# Single substitutions in a minibinder directed at a Suppressor of fused domain protein

Target, a Suppressor of fused domain protein from a Myxococcales bacterium (possibly one domain of it): MIGPGYARAIVEHYATAWSAQVQRLPSGEGPVHQLGPEFGIVECGRALGVRAFATVCMSQPGDASRVELHLLTREPGDSVAARMAELLTAVAHYHRTGNLLGLGHTVNFGEPWLPGSRCTHGLISLPYLDGPKLEWLDAQDVRCLWLIPIAKEELAFKRSYGLEALEVRFEETSFDYLDPLRAPVV

Starting design, a 69-residue minibinder: SMSEEEYEELRKKFRPYIVLYNVLKAGAKTEEDLRAVFKELKKRIPDDEDYQKFLAVIKYRDPGVKIFQ

The two are predicted to dock like this:
Amino acid sequence: MIGPGYARAIVEHYATAWSAQVQRLPSGEGPVHQLGPEFGIVECGRALGVRAFATVCMSQPGDASRVELHLLTREPGDSVAARMAELLTAVAHYHRTGNLLGLGHTVNFGEPWLPGSRCTHGLISLPYLDGPKLEWLDAQDVRCLWLIPIAKEELAFKRSYGLEALEVRFEETSFDYLDPLRAPVV
Amino acid sequence: SMSEEEYEELRKKFRPYIVLYNVLKAGAKTEEDLRAVFKELKKRIPDDEDYQKFLAVIKYRDPGVKIFQ
């Protein structure tokens, strides 16, 4: 059972890690309601026009691996915020009603992150940009991980050569981890 | 210059900073922006010797970046 204390704790964790005010996004119809009354998506502005979106109460006590997810984008506008919240809610719903997700796992959204994107999947990665201050909410044993847009070709590469090989490809191409409209690296 | 073995060792050591560099550089539009990227990276890697090793890793991969020209 998730109580208001955990929801407040994870929101405060994000505010501290990102050194900014965190704003709950409005609830819409659909899976947000089905995930429980404390579930939500928050937004936080960051330097250089980077927007962060994160789950609140995707994690529950008793999970084998307690995780919350975030994603980062430079794309402006309320329609982008709604879309990012949709993606995170879909992942949270899959996590709660299917296999528990963790580091290195992928998700198939079945559709592009944004119109025109080659990225139809997500990869759950270490939060390299923000480091351990974001990654760990120690009191609750919760791990905060980064959802990165990837293409189906990158998923296929990961399956053939492993996650380390894919991460090396990301590092070597100097590409934008935040941009779902980027070309695939493979 | 750096050997392939040395590059692989240092790349793994500096992975979070390489990812940060890639993200910040992708948002950089001017030479001033690029200088700000490296200023931020220096803050994250304050030890001068480590910072120079990090720059060597970036130069090994991406020698065309203007700060190396």

The site on the target had two chemically distinct parts. One was an acidic helix carrying E164, E167, E171 and E172, along with V168 and F170. The other was a largely hydrophobic surface formed by the strand residue W146 and the loop residues L48, Y128, L129, Y177 and L178, with R74, S174 and D176 as polar neighbours.

In the starting model, binder helix 1 spanned both parts. Its R11 and R15 paired with target glutamates, I18 and N22 met target E171, and P16, V19, L20, V23 and L24 lay against the hydrophobic surface. Binder helices 2 and 3 reached the target through R44 and R61, respectively.

All structures and outcomes were computed rather than measured, with the effect of each substitution inferred from the predicted interface. Each trial made one substitution in the current lead, the best design up to that point, and was compared with it.

Trial 1. With R11→D, the binder was predicted to hold the target far more loosely. In the starting design, R11 on helix 1 formed salt bridges with target E164 and E171. The aspartate variant could not be placed on the target with confidence, so its contacts were unknown. The substitution probably turned attraction into repulsion by presenting a carboxylate to the acidic helix. The starting design remained the current lead.

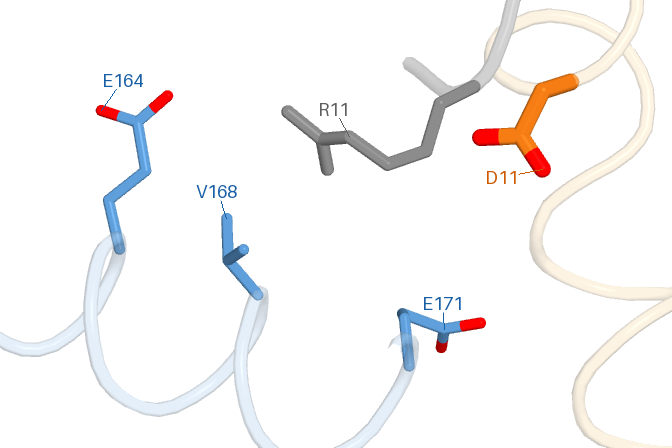
Binder R11→D, with the old side chain in gray, the new one in orange and target E164, V168 and E171 in blue. Only one of the repeated predictions is pictured each time, with dashes for its possible hydrogen bonds; a bond that most other predictions lack is treated as absent in the text.

Trial 2. The binding prediction for R44→Y was a loss. From helix 2, binder R44 had donated a hydrogen bond to the backbone of target L129, whereas tyrosine made no persistent contact. A close approach of like charges, binder E8 and target E172, also disappeared, but evidently did not compensate. The long, flexible arginine seemed able to reach a backbone group that the rigid ring could not. The substitution was discarded.

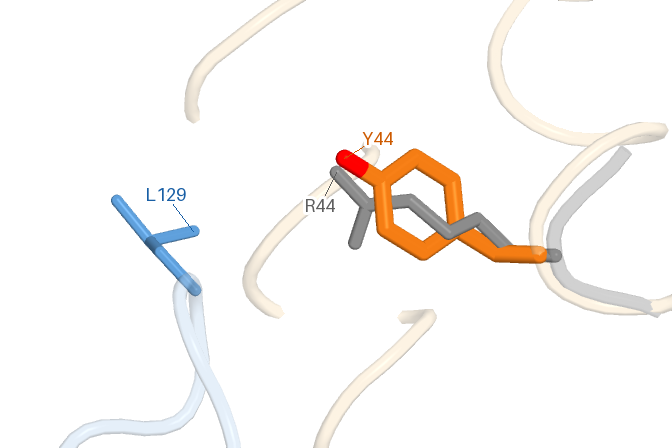
Binder R44→Y, shown with target L129.

Trial 3. After A36→G, the computed affinity for the target was higher. Position 36 lay in binder helix 2, and neither alanine nor glycine made a lasting contact with the target, so the contacts did not explain the result. Removing the methyl group may have altered how the binder's helices settled together, although glycine usually costs some helix stability. The variant became the current lead.

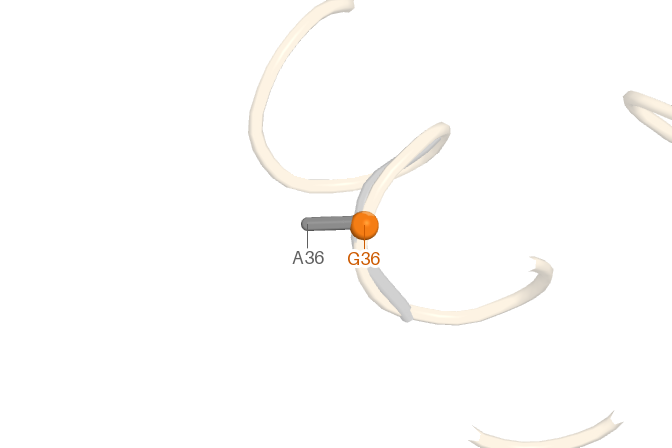
Binder A36→G, with no target residue near enough to be drawn.

Trial 4. Y7→K appeared to impair modelled binding. In the current lead, Y7 on helix 1 formed a hydrogen bond with target E172. Lysine found no stable partner, despite a charge that complemented the acidic helix, and binder E8 now lay near target E164 instead of E172. A positive charge without a specific pairing was apparently a poor exchange for the tyrosine's hydrogen bond. Y7 was retained.

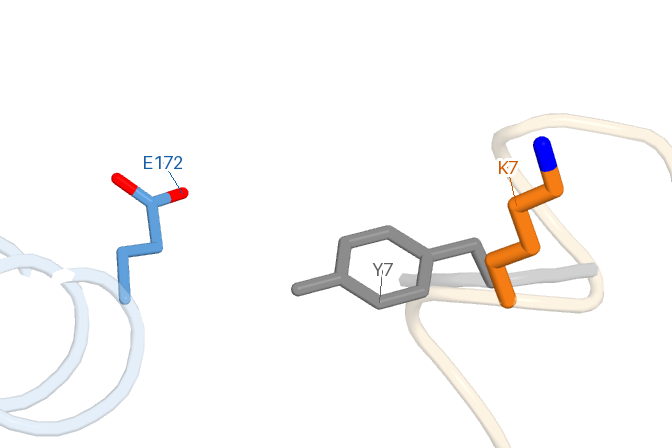
Binder Y7→K, shown with target E172.

Trial 5. Variant V23→L had a far lower predicted affinity than the current lead. Binder V23, on helix 1, had nestled against target L129, Y177 and L178 while its backbone formed a hydrogen bond with target R74. No reliable bound arrangement was obtained with leucine. Because both residues are hydrophobic, the likely cause was shape, with the longer side chain failing to fit a space suited to valine. The variant was set aside.

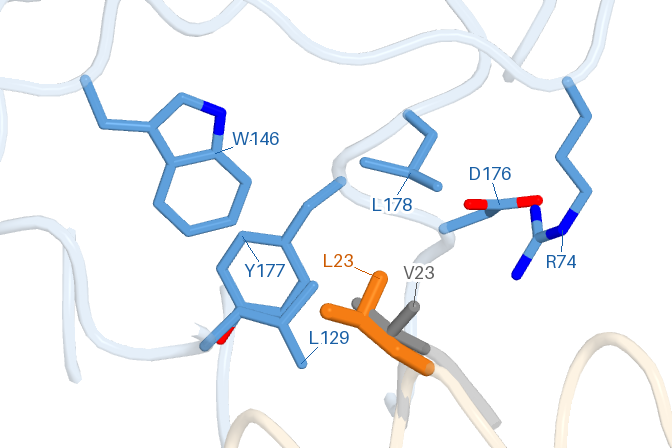
Binder V23→L among target R74, L129, W146, D176, Y177 and L178.

Trial 6. With A26→Y, the binder was expected to bind more loosely. Binder A26, late in helix 1, had rested against target D176. Tyrosine kept that contact, added packing against target F175 and formed a hydrogen bond with the backbone of target S174. Near the other end of the helix, however, binder Y7 lost its hydrogen bond to target E172. Accommodating the ring may have shifted the helix at a cost greater than the local gain. Alanine was kept.

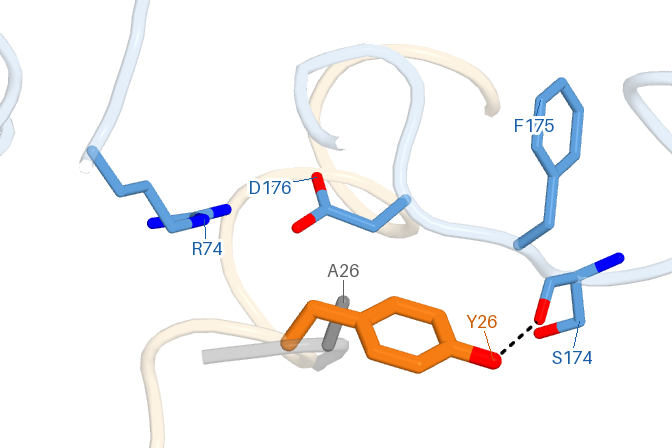
Binder A26→Y, shown with target R74, S174, F175 and D176.

Trial 7. For G27→E, the prediction was a loss of binding. Binder G27, on helix 1, had only grazed target R74. Glutamate packed against that arginine and formed a salt bridge with it, but also came close to the negatively charged target D176. Elsewhere, binder V19 gained contact with target L129, while binder R44 lost its hydrogen bond to the same residue. The repulsion and the lost bond plausibly outweighed the new ion pair, and the current lead was unchanged.

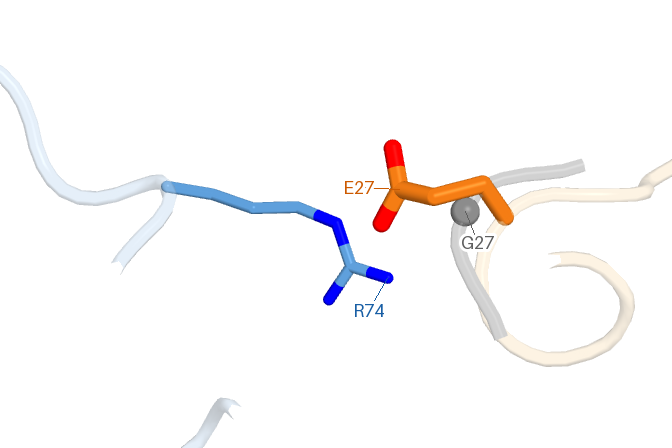
Binder G27→E, shown with target R74.

Trial 8. After V19→L, the predicted affinity was much lower. Binder V19, on helix 1, had sat against the aromatic target residues Y128, W146 and Y177. The leucine variant yielded no confidently modelled complex from which to read new contacts. As at position 23, a slightly larger and differently branched side chain probably prevented the helix from seating closely. The substitution was not carried forward.

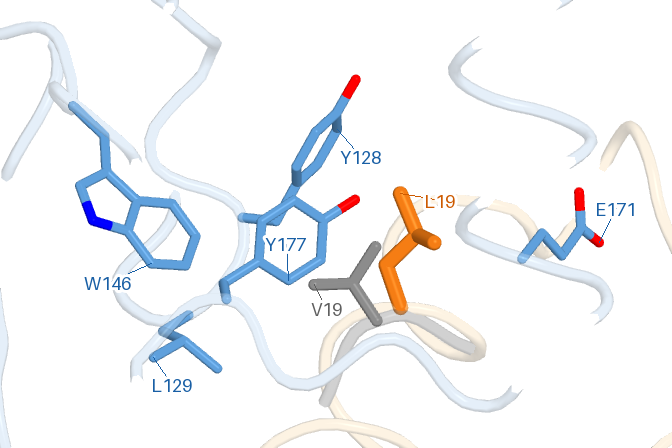
Binder V19→L among target Y128, L129, W146, E171 and Y177.

Trial 9. R61→I appeared to improve computed binding. In the current lead, R61 on helix 3 formed hydrogen bonds with target S174 and the backbone of target E171. Isoleucine gave up both and packed against target E172, and binder E8 no longer lay close to that glutamate. A compact nonpolar contact may have served better than hydrogen bonds that required ordering a flexible arginine, and reduced repulsion may also have helped. A36→G/R61→I became the current lead.

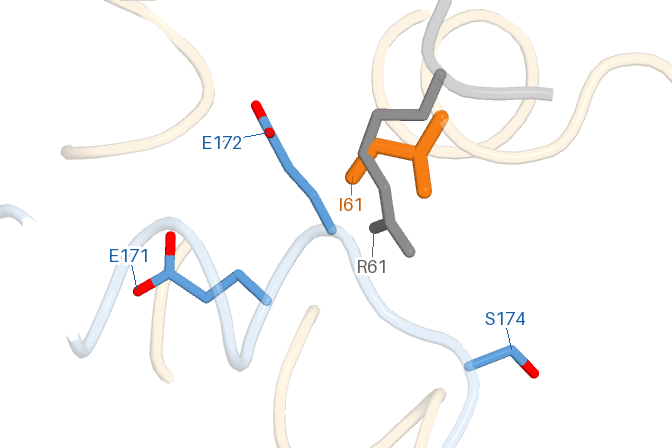
Binder R61→I, shown with target E171, E172 and S174.

Trial 10. Variant R44→Y, now made in the A36→G/R61→I background, had a lower predicted affinity than the current lead. Here binder R44 lay near the like charge of target R46 but still formed its hydrogen bond with the backbone of target L129. Tyrosine again made no lasting contact, although binder R11 recovered a salt bridge with target E164. The agreement with trial 2 suggested that the backbone hydrogen bond was worth keeping even beside another positive charge. R44 stayed.

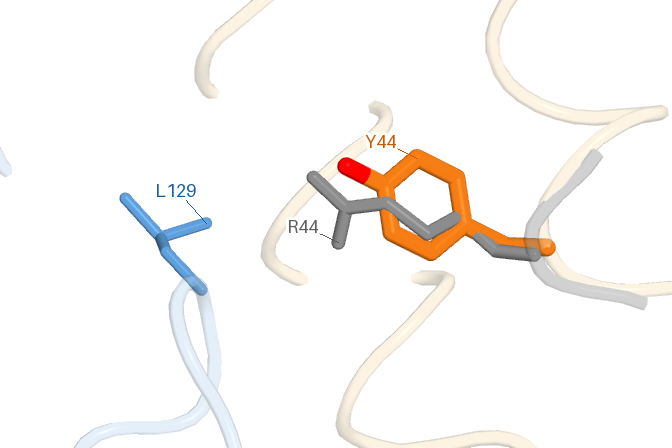
Binder R44→Y in trial 10, shown with target L129.

Trial 11. With N22→H, the binder was predicted to hold the target more tightly. Binder N22, on helix 1, had formed a hydrogen bond with the backbone of target E171 and leaned against target Y177. Histidine preserved both interactions and also packed against E171. The imidazole ring probably helped by adding a flat contact surface while still supplying a hydrogen-bond donor. A36→G/R61→I/N22→H became the current lead.

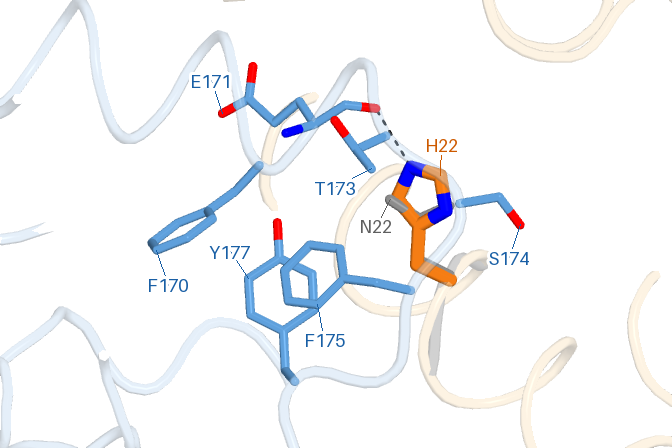
Binder N22→H among target F170, E171, T173, S174, F175 and Y177.

Trial 12. The binding prediction for R15→K was essentially no change. Binder R15, on helix 1, had packed against target Y128 and E171 and formed salt bridges with target E164, E167 and E171. Lysine lost the bridge to E164 but kept the other interactions, adding a hydrogen bond to Y128 and packing against E167. Either long, positively charged side chain therefore seemed adequate. With no clear gain, the current lead kept R15.

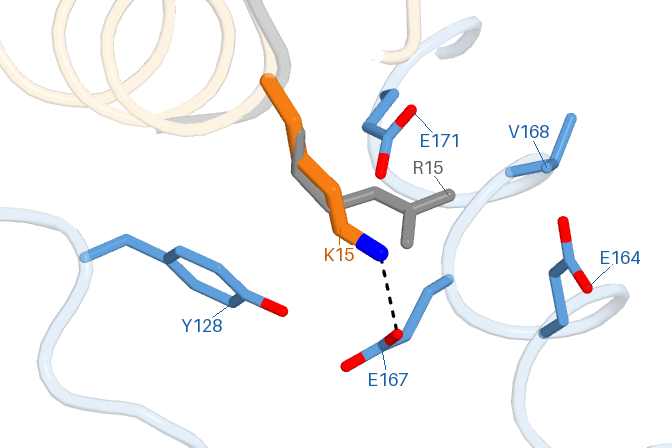
Binder R15→K among target Y128, E164, E167, V168 and E171.

Trial 13. After I18→K, the modelled affinity was far lower. Binder I18, on helix 1, had lain against target E171. Lysine maintained that contact and added a salt bridge, but binder R11 lost both its own bridge to E171 and its packing against target V168. The lysine seemed to compete for a glutamate that was already engaged, displacing a more useful interaction. The variant was discarded.

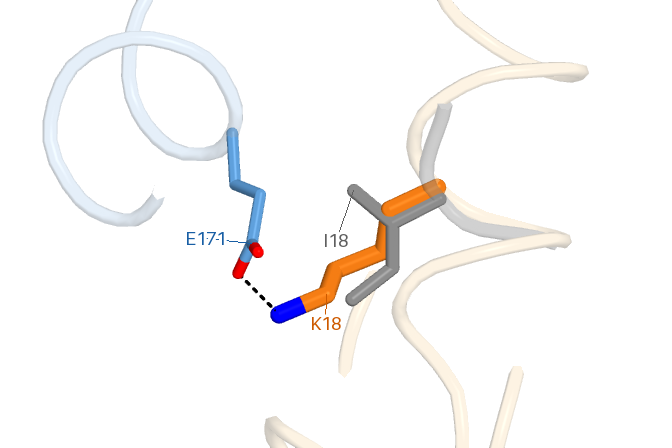
Binder I18→K, shown with target E171.

Trial 14. V19→A appeared to have little or no effect on predicted binding. Alanine still touched target Y128 and Y177 but no longer reached target W146, and binder R15 lost its salt bridge with target E167. Taken with trial 8, this suggested that the aromatic cluster tolerated being underfilled much better than being overfilled. The current lead retained valine.

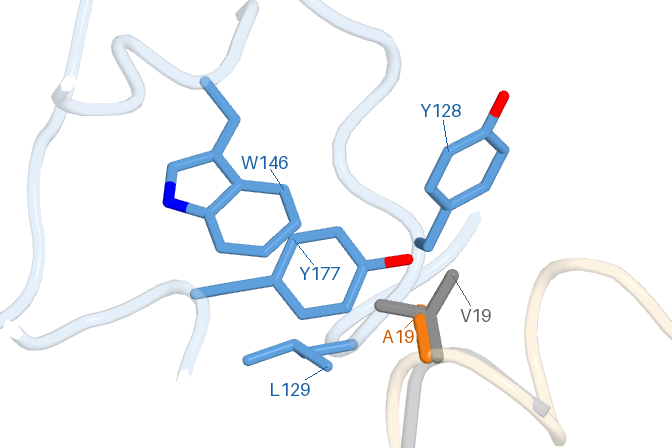
Binder V19→A among target Y128, L129, W146 and Y177.

Trial 15. Variant I18→P fell far below the current lead in computed affinity. Proline still contacted target E171, as isoleucine had, and binder H22 gained contacts with target T173 and S174. Binder R15, however, lost its packing against target Y128 and E171 and its salt bridge with target E167. Proline lacks the backbone amide hydrogen needed within a helix, so it probably distorted helix 1 and moved R15, one turn away, out of position. I18 was kept.

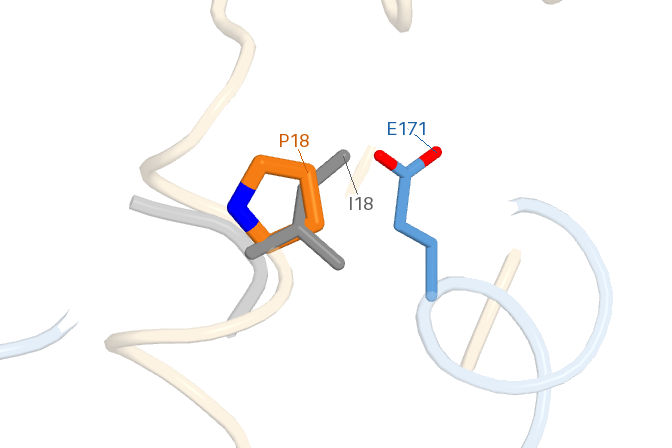
Binder I18→P, shown with target E171.

Trial 16. With H22→Q, the binder was predicted to bind more loosely. Glutamine kept the hydrogen bond to the backbone of target E171 and the contact with target Y177, and it added a hydrogen bond to the backbone of target T173. It lacked histidine's packing against E171, as asparagine had. This supported the inference that the ring's fit mattered more here than additional hydrogen bonding. Histidine was retained.

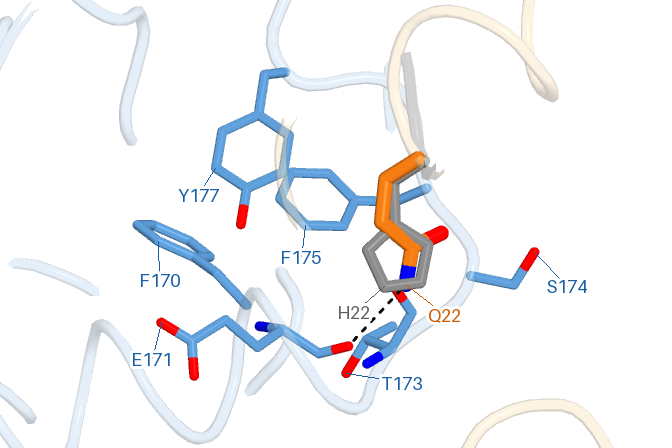
Binder H22→Q among target F170, E171, T173, S174, F175 and Y177.

Trial 17. For V19→F, the prediction was a large loss of binding. Phenylalanine kept valine's contacts with target Y128, W146 and Y177 and extended to target F170 and E171, while binder H22 gained contact with target S174. The contacts alone did not account for the loss. Since leucine had also fared badly and alanine had been tolerated, crowding was the most consistent interpretation. The substitution was not adopted.

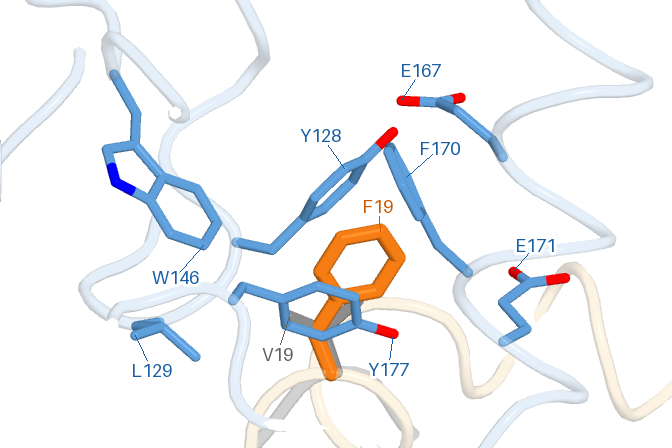
Binder V19→F among target Y128, L129, W146, E167, F170, E171 and Y177.

The best design overall was N22→H/A36→G/R61→I. Its interface was modelled with confidence, and its predicted binding was far better than that of the starting design.

Final design: SMSEEEYEELRKKFRPYIVLYHVLKAGAKTEEDLRGVFKELKKRIPDDEDYQKFLAVIKYIDPGVKIFQ

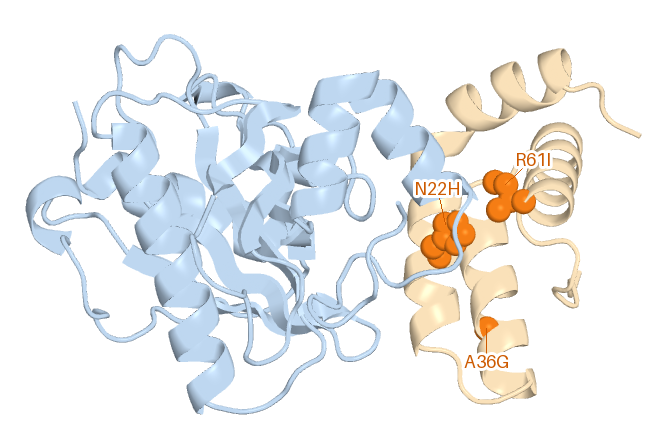
The whole final complex, with the target in pale blue, the binder in pale orange and the side chains that differ from the start as orange spheres.

Taken together, the predictions favored a binder whose helix 1 presented positive charges to the target's acidic helix and compact nonpolar side chains to its hydrophobic surface. On the acidic side, they favored arginine at binder position 11, arginine or lysine at 15, isoleucine at 18 against target E171, and tyrosine at 7 to bond with target E172. On the hydrophobic side, they favored valine or alanine at binder position 19 and valine at 23. Between the two, histidine was preferred to either amide side chain at binder position 22. Binder P16, L20 and L24 also packed against the target but were never varied.

Outside helix 1, the predictions favored arginine at binder position 44, reaching the backbone of target L129, and isoleucine at 61, lying against target E172. Glycine was preferred at binder position 36 for reasons the contacts did not reveal.

The predictions most strongly disfavored added bulk at binder positions 19 and 23, an acidic residue at 11, and lysine or proline at 18. They also disfavored tyrosine at 26 or 44, lysine at 7 and glutamate at 27. New salt bridges and hydrogen bonds did not in themselves improve predicted binding, particularly when established contacts elsewhere along the interface were lost with them.